Engineer: The target is a bacterial pyruvate/ketoisovalerate oxidoreductase catalytic domain-containing protein: MSKVTNVLLVGVGGQGIVLASDVLSLAALYAGHDVKTSEIHGMSQRGGSVFSHIRFGDKVCSPVIPEGRVDILVSLEEMETLRWLSYVNSDTRILFTKTRIHPPNGAGYPENIEEKIKKYFKNSITIDPGRIGKKTGNVKFMNTALLGMVSRFLDFPDEAWQRSLHEQVPDGTYEQNKAAFAVGKSLIPS

The starting minibinder is: ESFLDEFEDLFMYFPKFGPEKPKVLKRMKNPKEVKELIKKIKKAIENGDEDEFIDYLVKLFSKLN

Modelled complex:
């Protein structure tokens, strides 16, 4: 029986979660997996929480990841990492950006989220948006750079990723997204 | 206004982390430690201690199966 891999992508509206989900899902399909996805509507309290469940393997029976069964949590916003902790287990790889989108109610933003995640999830990886912006020339491709990092933990042929990127990203952005993906891939040591 | 107010929804999910919930019970490696963490989270909320809340919350989920 082959294992189902569970990836949870989280963030807020406008960060490209849907595009990242589409690229990952199609790459998994081109890698020969059965794939199911589900976007379970965002939480209204932050004004646009967005998330996508992506599951792939030899046979996937449900599009929704059970609580505690996420293999890779990918977060494009620091506080959203905390929101989805009920989906992780002690072996989950947490990849998150130091992106802070302040909530509309004007509440302060906690300063210690990265510190606490790293303290208890030793294999977690933090991505500095400034570093990605510097390396790619534009921080707006953070979502694709994150997928490049994710690719290092998945056994997909590079061709599957490149074909998916080419088909899914907006017209005229393929070369920039390809470069951002390569940057993200390079941030995970061999 | 504080981080705790923004995450009131997390507190609405708090009963699902109680020891009587089957999913939480099946996920506990060390039930005594998990129950103590839940007590500490509740106290941090009561005291408005954002740093302790985040610390114990992250620790809690790092201890679940």
């Amino acid at each position: 029986m082959s294992k189902v891999t569970n990836v949870l992508l989280v963030g807020v509206g406008g960060q490209g979660i849907v595009l990242a989900s589409d690229v990952l899902s199609l790459a998994a399909l081109y890698a020969g997996h059965d794939v199911k996805t589900s976007e379970i509507h965002g939480m209204s309290q932050r004004g646009g929480s967005v998330f996508s469940h992506i599951r792939f393997g030899d046979k996937v029976c449900s599009p929704v990841i059970p609580e505690g069964r996420v293999d890779i949590l990918v977060s494009l916003e620091e506080m959203e990492t905390l929101r989805w902790l009920s989906y992780v287990n002690s072996d989950t790889r947490i990849l998150f950006t130091k992106t802070r989108i302040h909530p509309p109610n004007g509440a302060g933003y906690p300063e210690n989220i990265e510190e606490k995640i790293k303290k208890y999830f030793k294999n977690s990886i933090t991505i500095d948006p400034g570093r990605i912006g510097k390396k790619t020339g534009n921080v707006k491709f953070m979502n694709t750079a994150l997928l490049g990092m994710v690719s290092r933990f998945l056994d997909f042929p590079d061709e599957a990723w490149q074909r998916s990127l080419h088909e899914q990203v907006p017209d005229g952005t393929y070369e920039q997204n390809k470069a951002a993906f390569a940057v993200g891939k390079s941030l995970i040591p061999s | 206004e504080s981080f705790l107010d923004e995450f009131e929804d997390l507190f609405m999910y708090f009963p699902k982390f109680g020891p009587e919930k089957p999913k939480v019970l099946k996920r506990m490696k060390n039930p005594k430690e998990v129950k103590e963490l839940i007590k500490k989270i509740k106290k941090a909320i009561e005291n408005g201690d954002e740093d302790e809340f985040i610390d114990y919350l992250v620790k809690l989920f790092s201890k679940l199966n």

Analyst: All structures and binding effects here are computed, not measured, and may be mistaken.

Engineer: Would you expect binder edits p.Lys16Asp, p.Glu50Phe and p.Lys59Leu to help engagement? Only Lys59 has a steady contact, against target Tyr120.

Analyst: No, they are predicted to hinder it. Leu59 keeps that contact and the other two find none. Elsewhere, binder Phe7 leaves target Arg83, but the contacts don't reveal which edit is responsible.

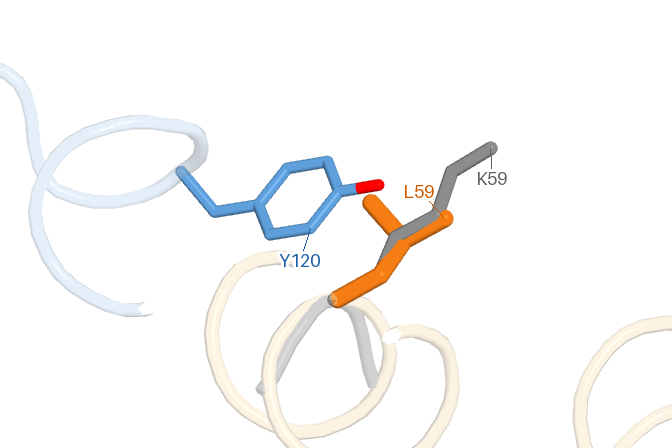
Binder p.Lys59Leu beside target Tyr120, with old side chains gray, new ones orange and target residues blue. The close-ups each come from a single predicted structure, whose polar contacts are dashed; a bond that most other predictions lack is treated as absent in the text.

Engineer: Evaluate p.Glu6Ile, p.Lys16Asn and p.Lys23Arg. Glu6, in the first helix, forms a salt bridge with target Arg83 and lies against Arg46, Met79 and Pro103. Lys23 grazes target Glu67.

Analyst: Predicted affinity decreases sharply. Ile6 retains only target Met79, while Asn16 and Arg23 have no lasting partner. Removing the acid opposite Arg83 may contribute, and binder Arg27 also loses its hydrogen bonds.

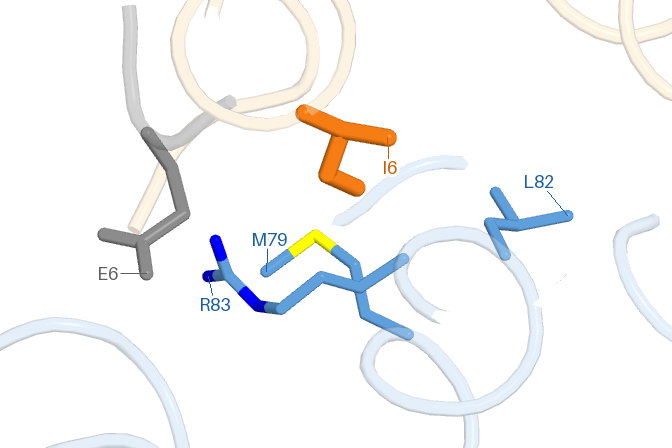
Binder p.Glu6Ile near target Met79, Leu82 and Arg83.

Engineer: What happens with p.Asp51Tyr and p.Ser62Ala, in the fourth helix? Asp51 pairs with target Lys116 and hydrogen-bonds to Asn112; Ser62 rests on target Tyr120 and Phe121.

Analyst: Modelled affinity falls steeply. Ala62 keeps its neighbors, and Tyr51 hydrogen-bonds to target Asn112, Glu115 and Lys116. Those bonds may not compensate for the lost salt bridge and binder Glu6's reduced packing.

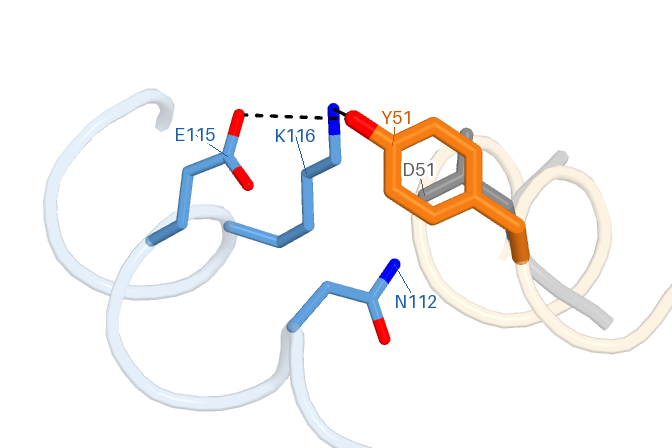
Binder p.Asp51Tyr with target Asn112, Glu115 and Lys116.

Engineer: Is p.Phe7Met with p.Asp9Ser and p.Leu10Trp an improvement? Phe7 covers target Met79 and Arg83, Asp9 hydrogen-bonds to target Gln45, and Leu10 brushes Arg83.

Analyst: No, it's a large predicted step backward, with no reliable placement on the target. Losing both an aromatic ring and an acid while adding bulk may disrupt the first helix's fit.

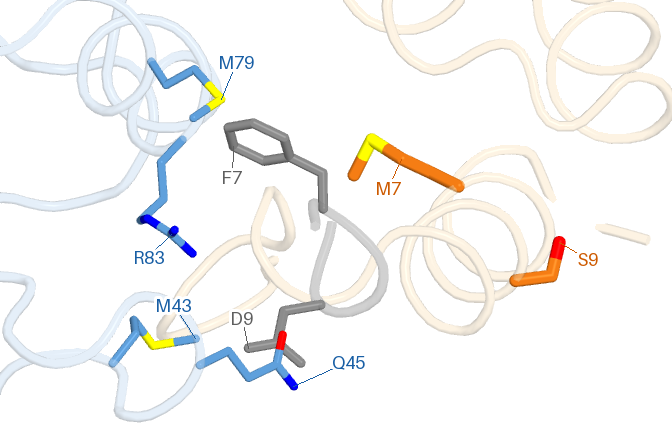
Binder p.Phe7Met and p.Asp9Ser near target Met43, Gln45, Met79 and Arg83.

Engineer: Is the target predicted to be bound less tightly after p.Leu10Val, p.Tyr13Ile and p.Val58Ile? Leu10 skims target Arg83, Tyr13 has no stable partner, and Val58 nestles among target Leu85, Lys116, Ile117, Tyr120 and Phe121.

Analyst: No, about equally tightly in the prediction, so the starting sequence remains the working design. The larger Ile58 also reaches target Leu82, while Val10 and Ile13 make only glancing contact. Binder Asp55 loses its salt bridge to target Lys116, perhaps offsetting any gain.

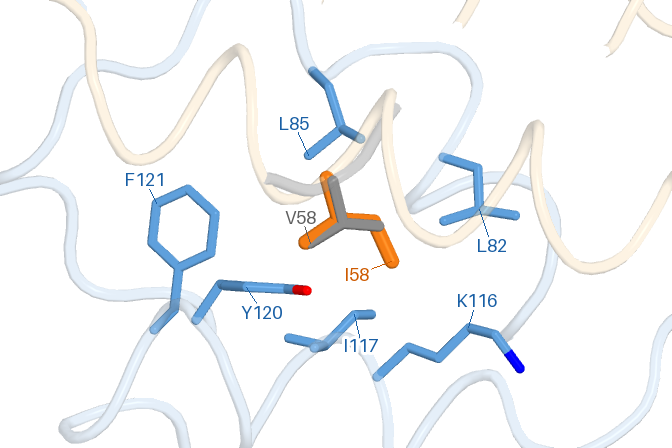
Binder p.Val58Ile among target Leu82, Leu85, Lys116, Ile117, Tyr120 and Phe121.

Engineer: Should p.Ile54Leu and p.Phe61Met help? Ile54 meets target Leu82, Pro110 and Lys116; Phe61 meets Leu85 and Ser86.

Analyst: No, predicted engagement is about unchanged. The binder shifts, Leu54 trades target Pro110 for Ile113, and Met61 keeps its partners. Both positions stay hydrophobic, which probably explains the tolerance.

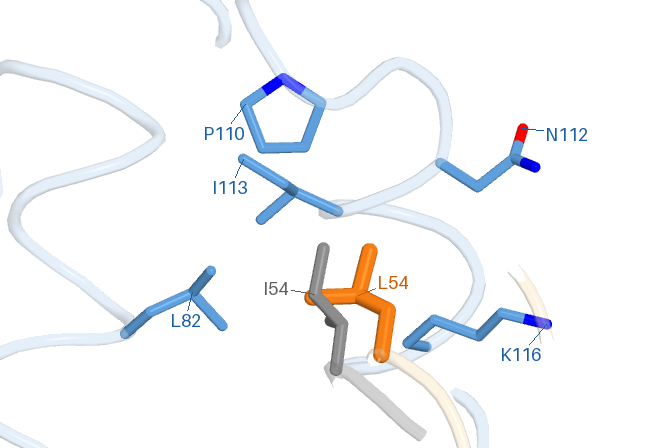
Binder p.Ile54Leu near target Leu82, Pro110, Asn112, Ile113 and Lys116.

Engineer: Evaluate p.Arg27Phe with p.Phe61Tyr. Arg27, in a loop, hydrogen-bonds to the backbone of target Ser86 and Val88, and Phe61 lies on Leu85 and Ser86.

Analyst: Expected affinity decreases. Tyr61 packs as before, but Phe27 makes no steady contact. Its ring cannot donate arginine's hydrogen bonds, a plausible cause.

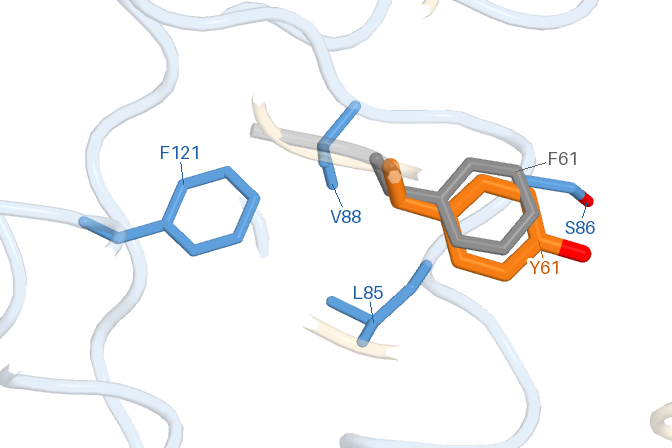
Binder p.Phe61Tyr near target Leu85, Ser86, Val88 and Phe121.

Engineer: What happens with p.Phe3Arg, p.Phe61Ile and p.Ser62Thr? Phe3 sits on target Met79, Leu82 and Pro110, Phe61 on Leu85 and Ser86, and Ser62 on Tyr120 and Phe121.

Analyst: Predicted affinity plunges, and no convincing complex emerges. A charge facing a nonpolar patch could be responsible, as could neighboring beta-branched residues, which helices disfavor.

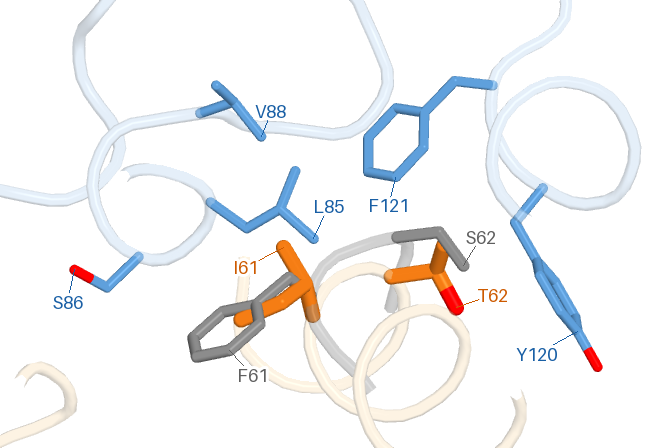
Binder p.Phe61Ile and p.Ser62Thr near target Leu85, Ser86, Val88, Tyr120 and Phe121.

Engineer: Do p.Glu50Asp, p.Ile54Lys and p.Val58Ile improve on the working design? Glu50 has no firm contact, Ile54 touches target Leu82, Pro110 and Lys116, and Val58 occupies the patch around Leu85.

Analyst: No, they're a major predicted setback, leaving the binder's position uncertain. Ile58 was tolerated earlier, so suspicion falls on Lys54, which would put positive charge beside target Leu82 and Lys116.

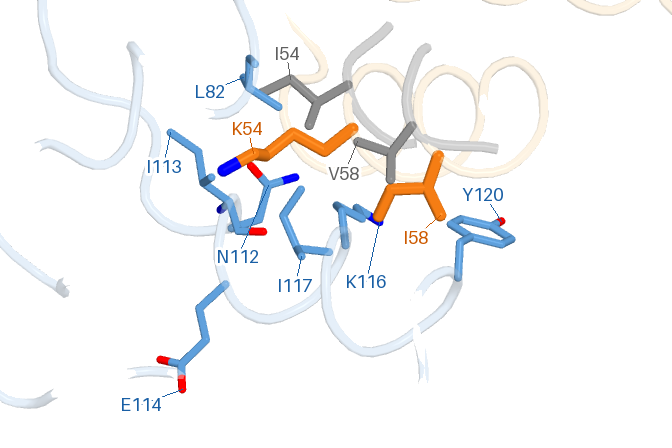
Binder p.Val58Ile and p.Ile54Lys near target Leu82, Lys116, Ile117 and Tyr120.

Engineer: Is predicted binding looser after p.Phe7Ser and p.Arg27Leu? Phe7 leans on target Met79 and Arg83, and Arg27 holds the Ser86 and Val88 backbone.

Analyst: Yes, far looser as modelled. Neither replacement keeps a contact, the binder moves, and its Glu6 loses the salt bridge to target Arg83. Two separate anchors have probably gone at once.

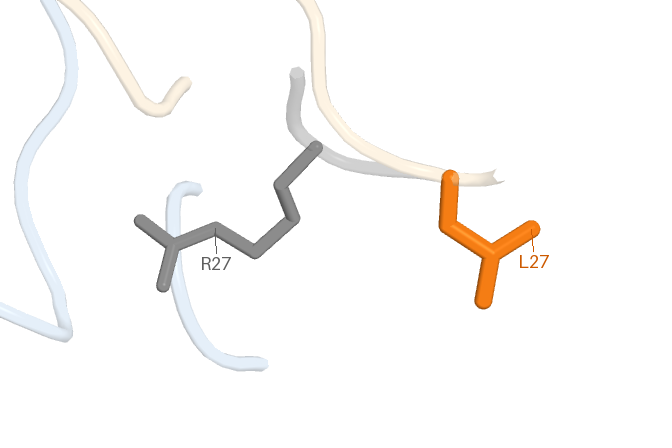
Binder p.Arg27Leu, with no target residue close enough to draw.

Engineer: Would you expect p.Asp9Tyr and p.Asp55Gln to help? Asp9 bonds to target Gln45. Asp55 forms salt bridges with target Lys116 and Lys119 and a hydrogen bond with Tyr120.

Analyst: No, they are expected to hinder engagement badly, and no dependable pose appears. Neutral glutamine cannot balance those lysines, though removing Asp9 may matter too.

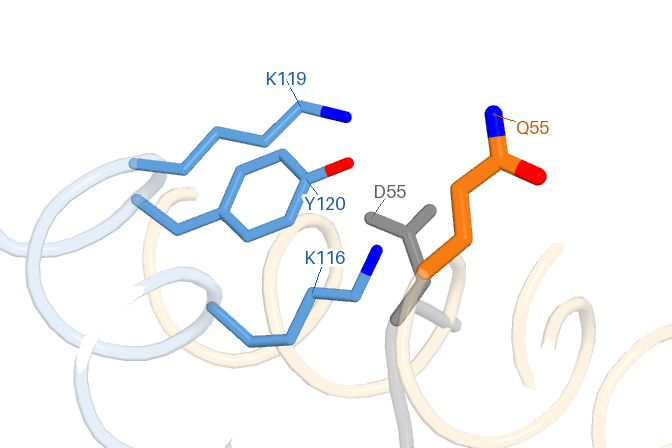
Binder p.Asp55Gln near target Lys116, Lys119 and Tyr120.

Engineer: Evaluate p.Lys16Glu with p.Lys21Ser. Neither loop lysine touches the target consistently.

Analyst: Predicted affinity increases, and this variant becomes the working design. Glu16 hydrogen-bonds through its backbone to target Ser86, and Ser21 grazes Glu67. Binder Phe14 and Phe17 now reach target Met43, and Phe17 also meets Trp84. The gain may come from the loop settling so that its existing rings engage.

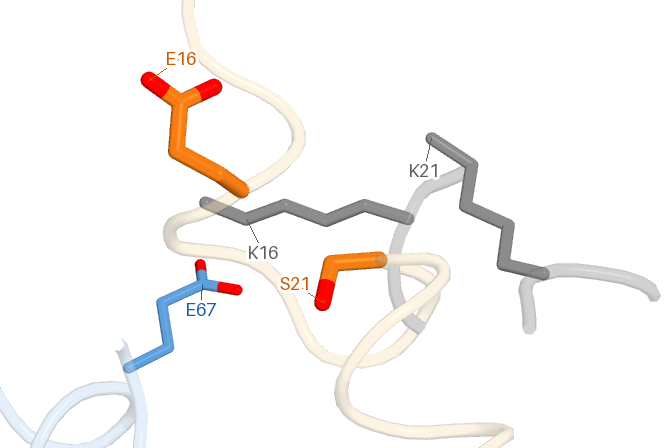
Binder p.Lys16Glu and p.Lys21Ser near target Glu67.

Engineer: What happens on adding p.Phe3Asn, p.Lys23Ser and p.Val58Ile? Phe3 covers target Met79, Leu82 and Pro110, Lys23 now rests against Glu67, and Val58 sits in the Leu85 patch.

Analyst: Computed affinity rises, so these edits join the working design. Asn3 keeps target Met79 and Pro110 and hydrogen-bonds to the Gly108 backbone. Ile58 extends to target Leu82, while Ser23 only brushes Glu67. The new bond and fuller packing may both help, but neither is isolated.

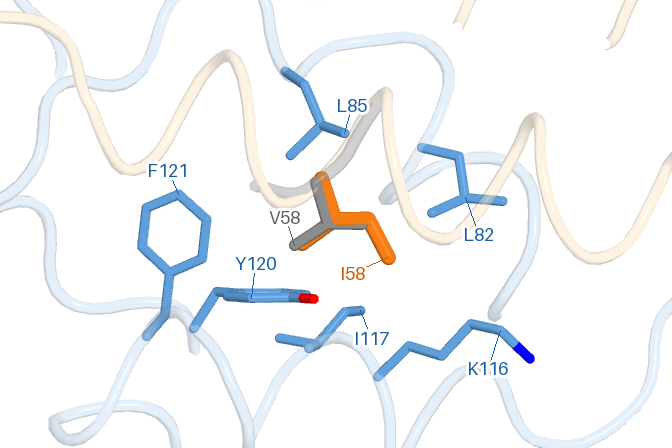
Binder p.Val58Ile surrounded by target Leu82, Leu85, Lys116, Ile117, Tyr120 and Phe121.

Engineer: Is p.Phe14Trp with p.Glu16His and p.Arg27Gln an improvement? Phe14 touches target Met43, Glu16 contacts Ser86 and the like-charged Glu67, and Arg27 adds Gly68 to its backbone bonds.

Analyst: No, it's a big step backward in the prediction. Trp14 moves to target Glu67 and Ser86, His16 and Gln27 disengage, and binder Phe17 loses target Met43, Trp84 and Tyr87. The loop's packing seems to unravel, and glutamine may be too short to replace arginine.

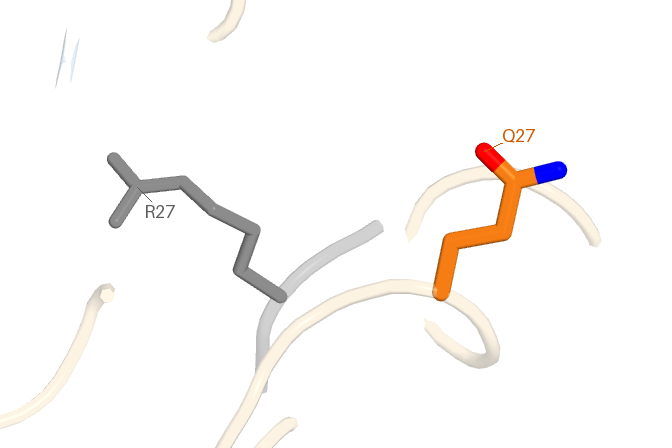
Binder p.Arg27Gln, with no target residue within drawing range.

Engineer: Is the target expected to be held less tightly after p.Glu16Tyr, p.Glu46Lys and p.Ile58Val? Glu16 meets target Glu67 and Ser86, Glu46 has no regular partner, and Ile58 spans the patch from Leu82 to Phe121.

Analyst: Yes, less tightly in the prediction. Tyr16 keeps target Glu67 but loses Ser86, Val58 gives up Leu82 and Leu85, and Lys46 stays unengaged. Binder Phe14 also leaves target Met43, so both loop and helix may fit less snugly.

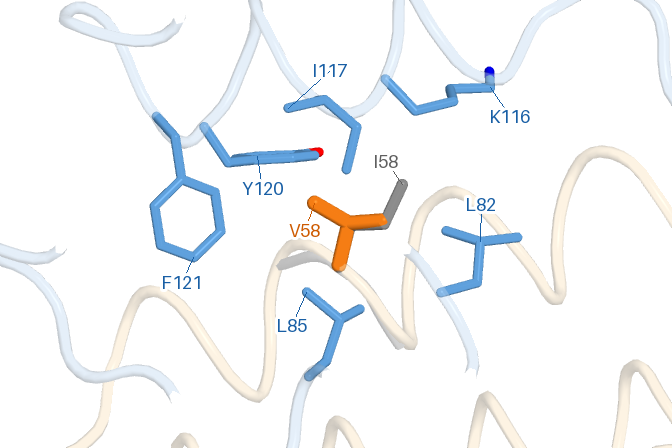
Binder p.Ile58Val beside target Leu82, Leu85, Lys116, Ile117, Tyr120 and Phe121.

Engineer: Should p.Phe7Met, p.Phe14Trp and p.Arg27Leu help? Phe7 now lies on target Leu82, Phe14 on Met43, and Arg27 against Gly68 and the Ser86 and Val88 backbone.

Analyst: No, they're expected to hinder engagement greatly. Met7 keeps target Leu82, but Trp14 turns to Ser86, Leu27 disengages, and binder Phe17 leaves target Met43 and Trp84. Again, the lost arginine and a bulkier ring in the loop are likely suspects.

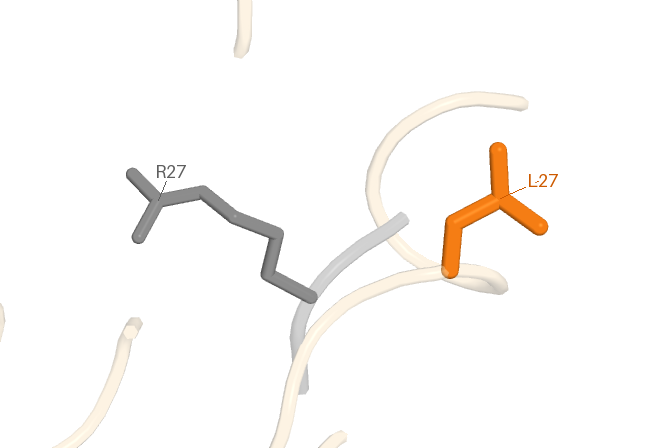
Binder p.Arg27Leu, with no target residue near enough to show.

Engineer: Which design comes out best?

Analyst: The strongest predicted binder, with a confidently modelled interface, carries p.Phe3Asn, p.Lys16Glu, p.Lys21Ser, p.Lys23Ser and p.Val58Ile: ESNLDEFEDLFMYFPEFGPESPSVLKRMKNPKEVKELIKKIKKAIENGDEDEFIDYLIKLFSKLN

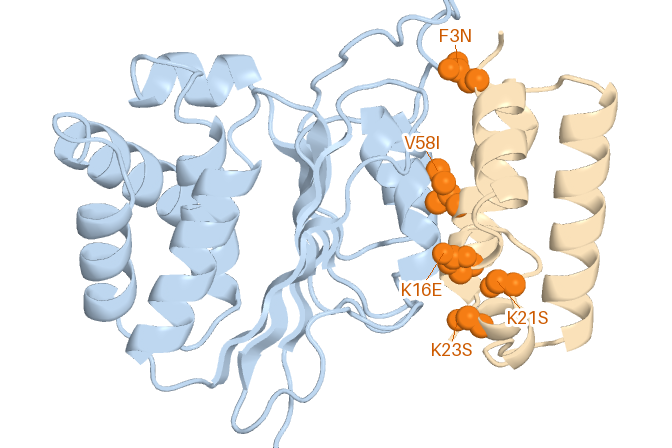
The final complex, with the target pale blue, the binder pale orange and changed side chains as orange spheres.

Engineer: What does this target want from a binder?

Analyst: The predictions favor hydrophobic side chains at binder positions 7, 54, 57, 58 and 61, covering the surface around target Leu82, Leu85 and Tyr120. They favor acids at 6, 51 and 55, facing target Arg83, Lys116 and Lys119. Binder Arg27 bonds to the target backbone, and every variant replacing it fares worse. In the loop, Glu16 accompanies the packing of Phe14 and Phe17 against target Met43, and at position 3 asparagine can reach the target's Gly108 backbone.

They argue against removing those acids, putting positive charge at 3 or 54, or using tryptophan at 14. Because the edits come in groups, each single-position preference remains an inference.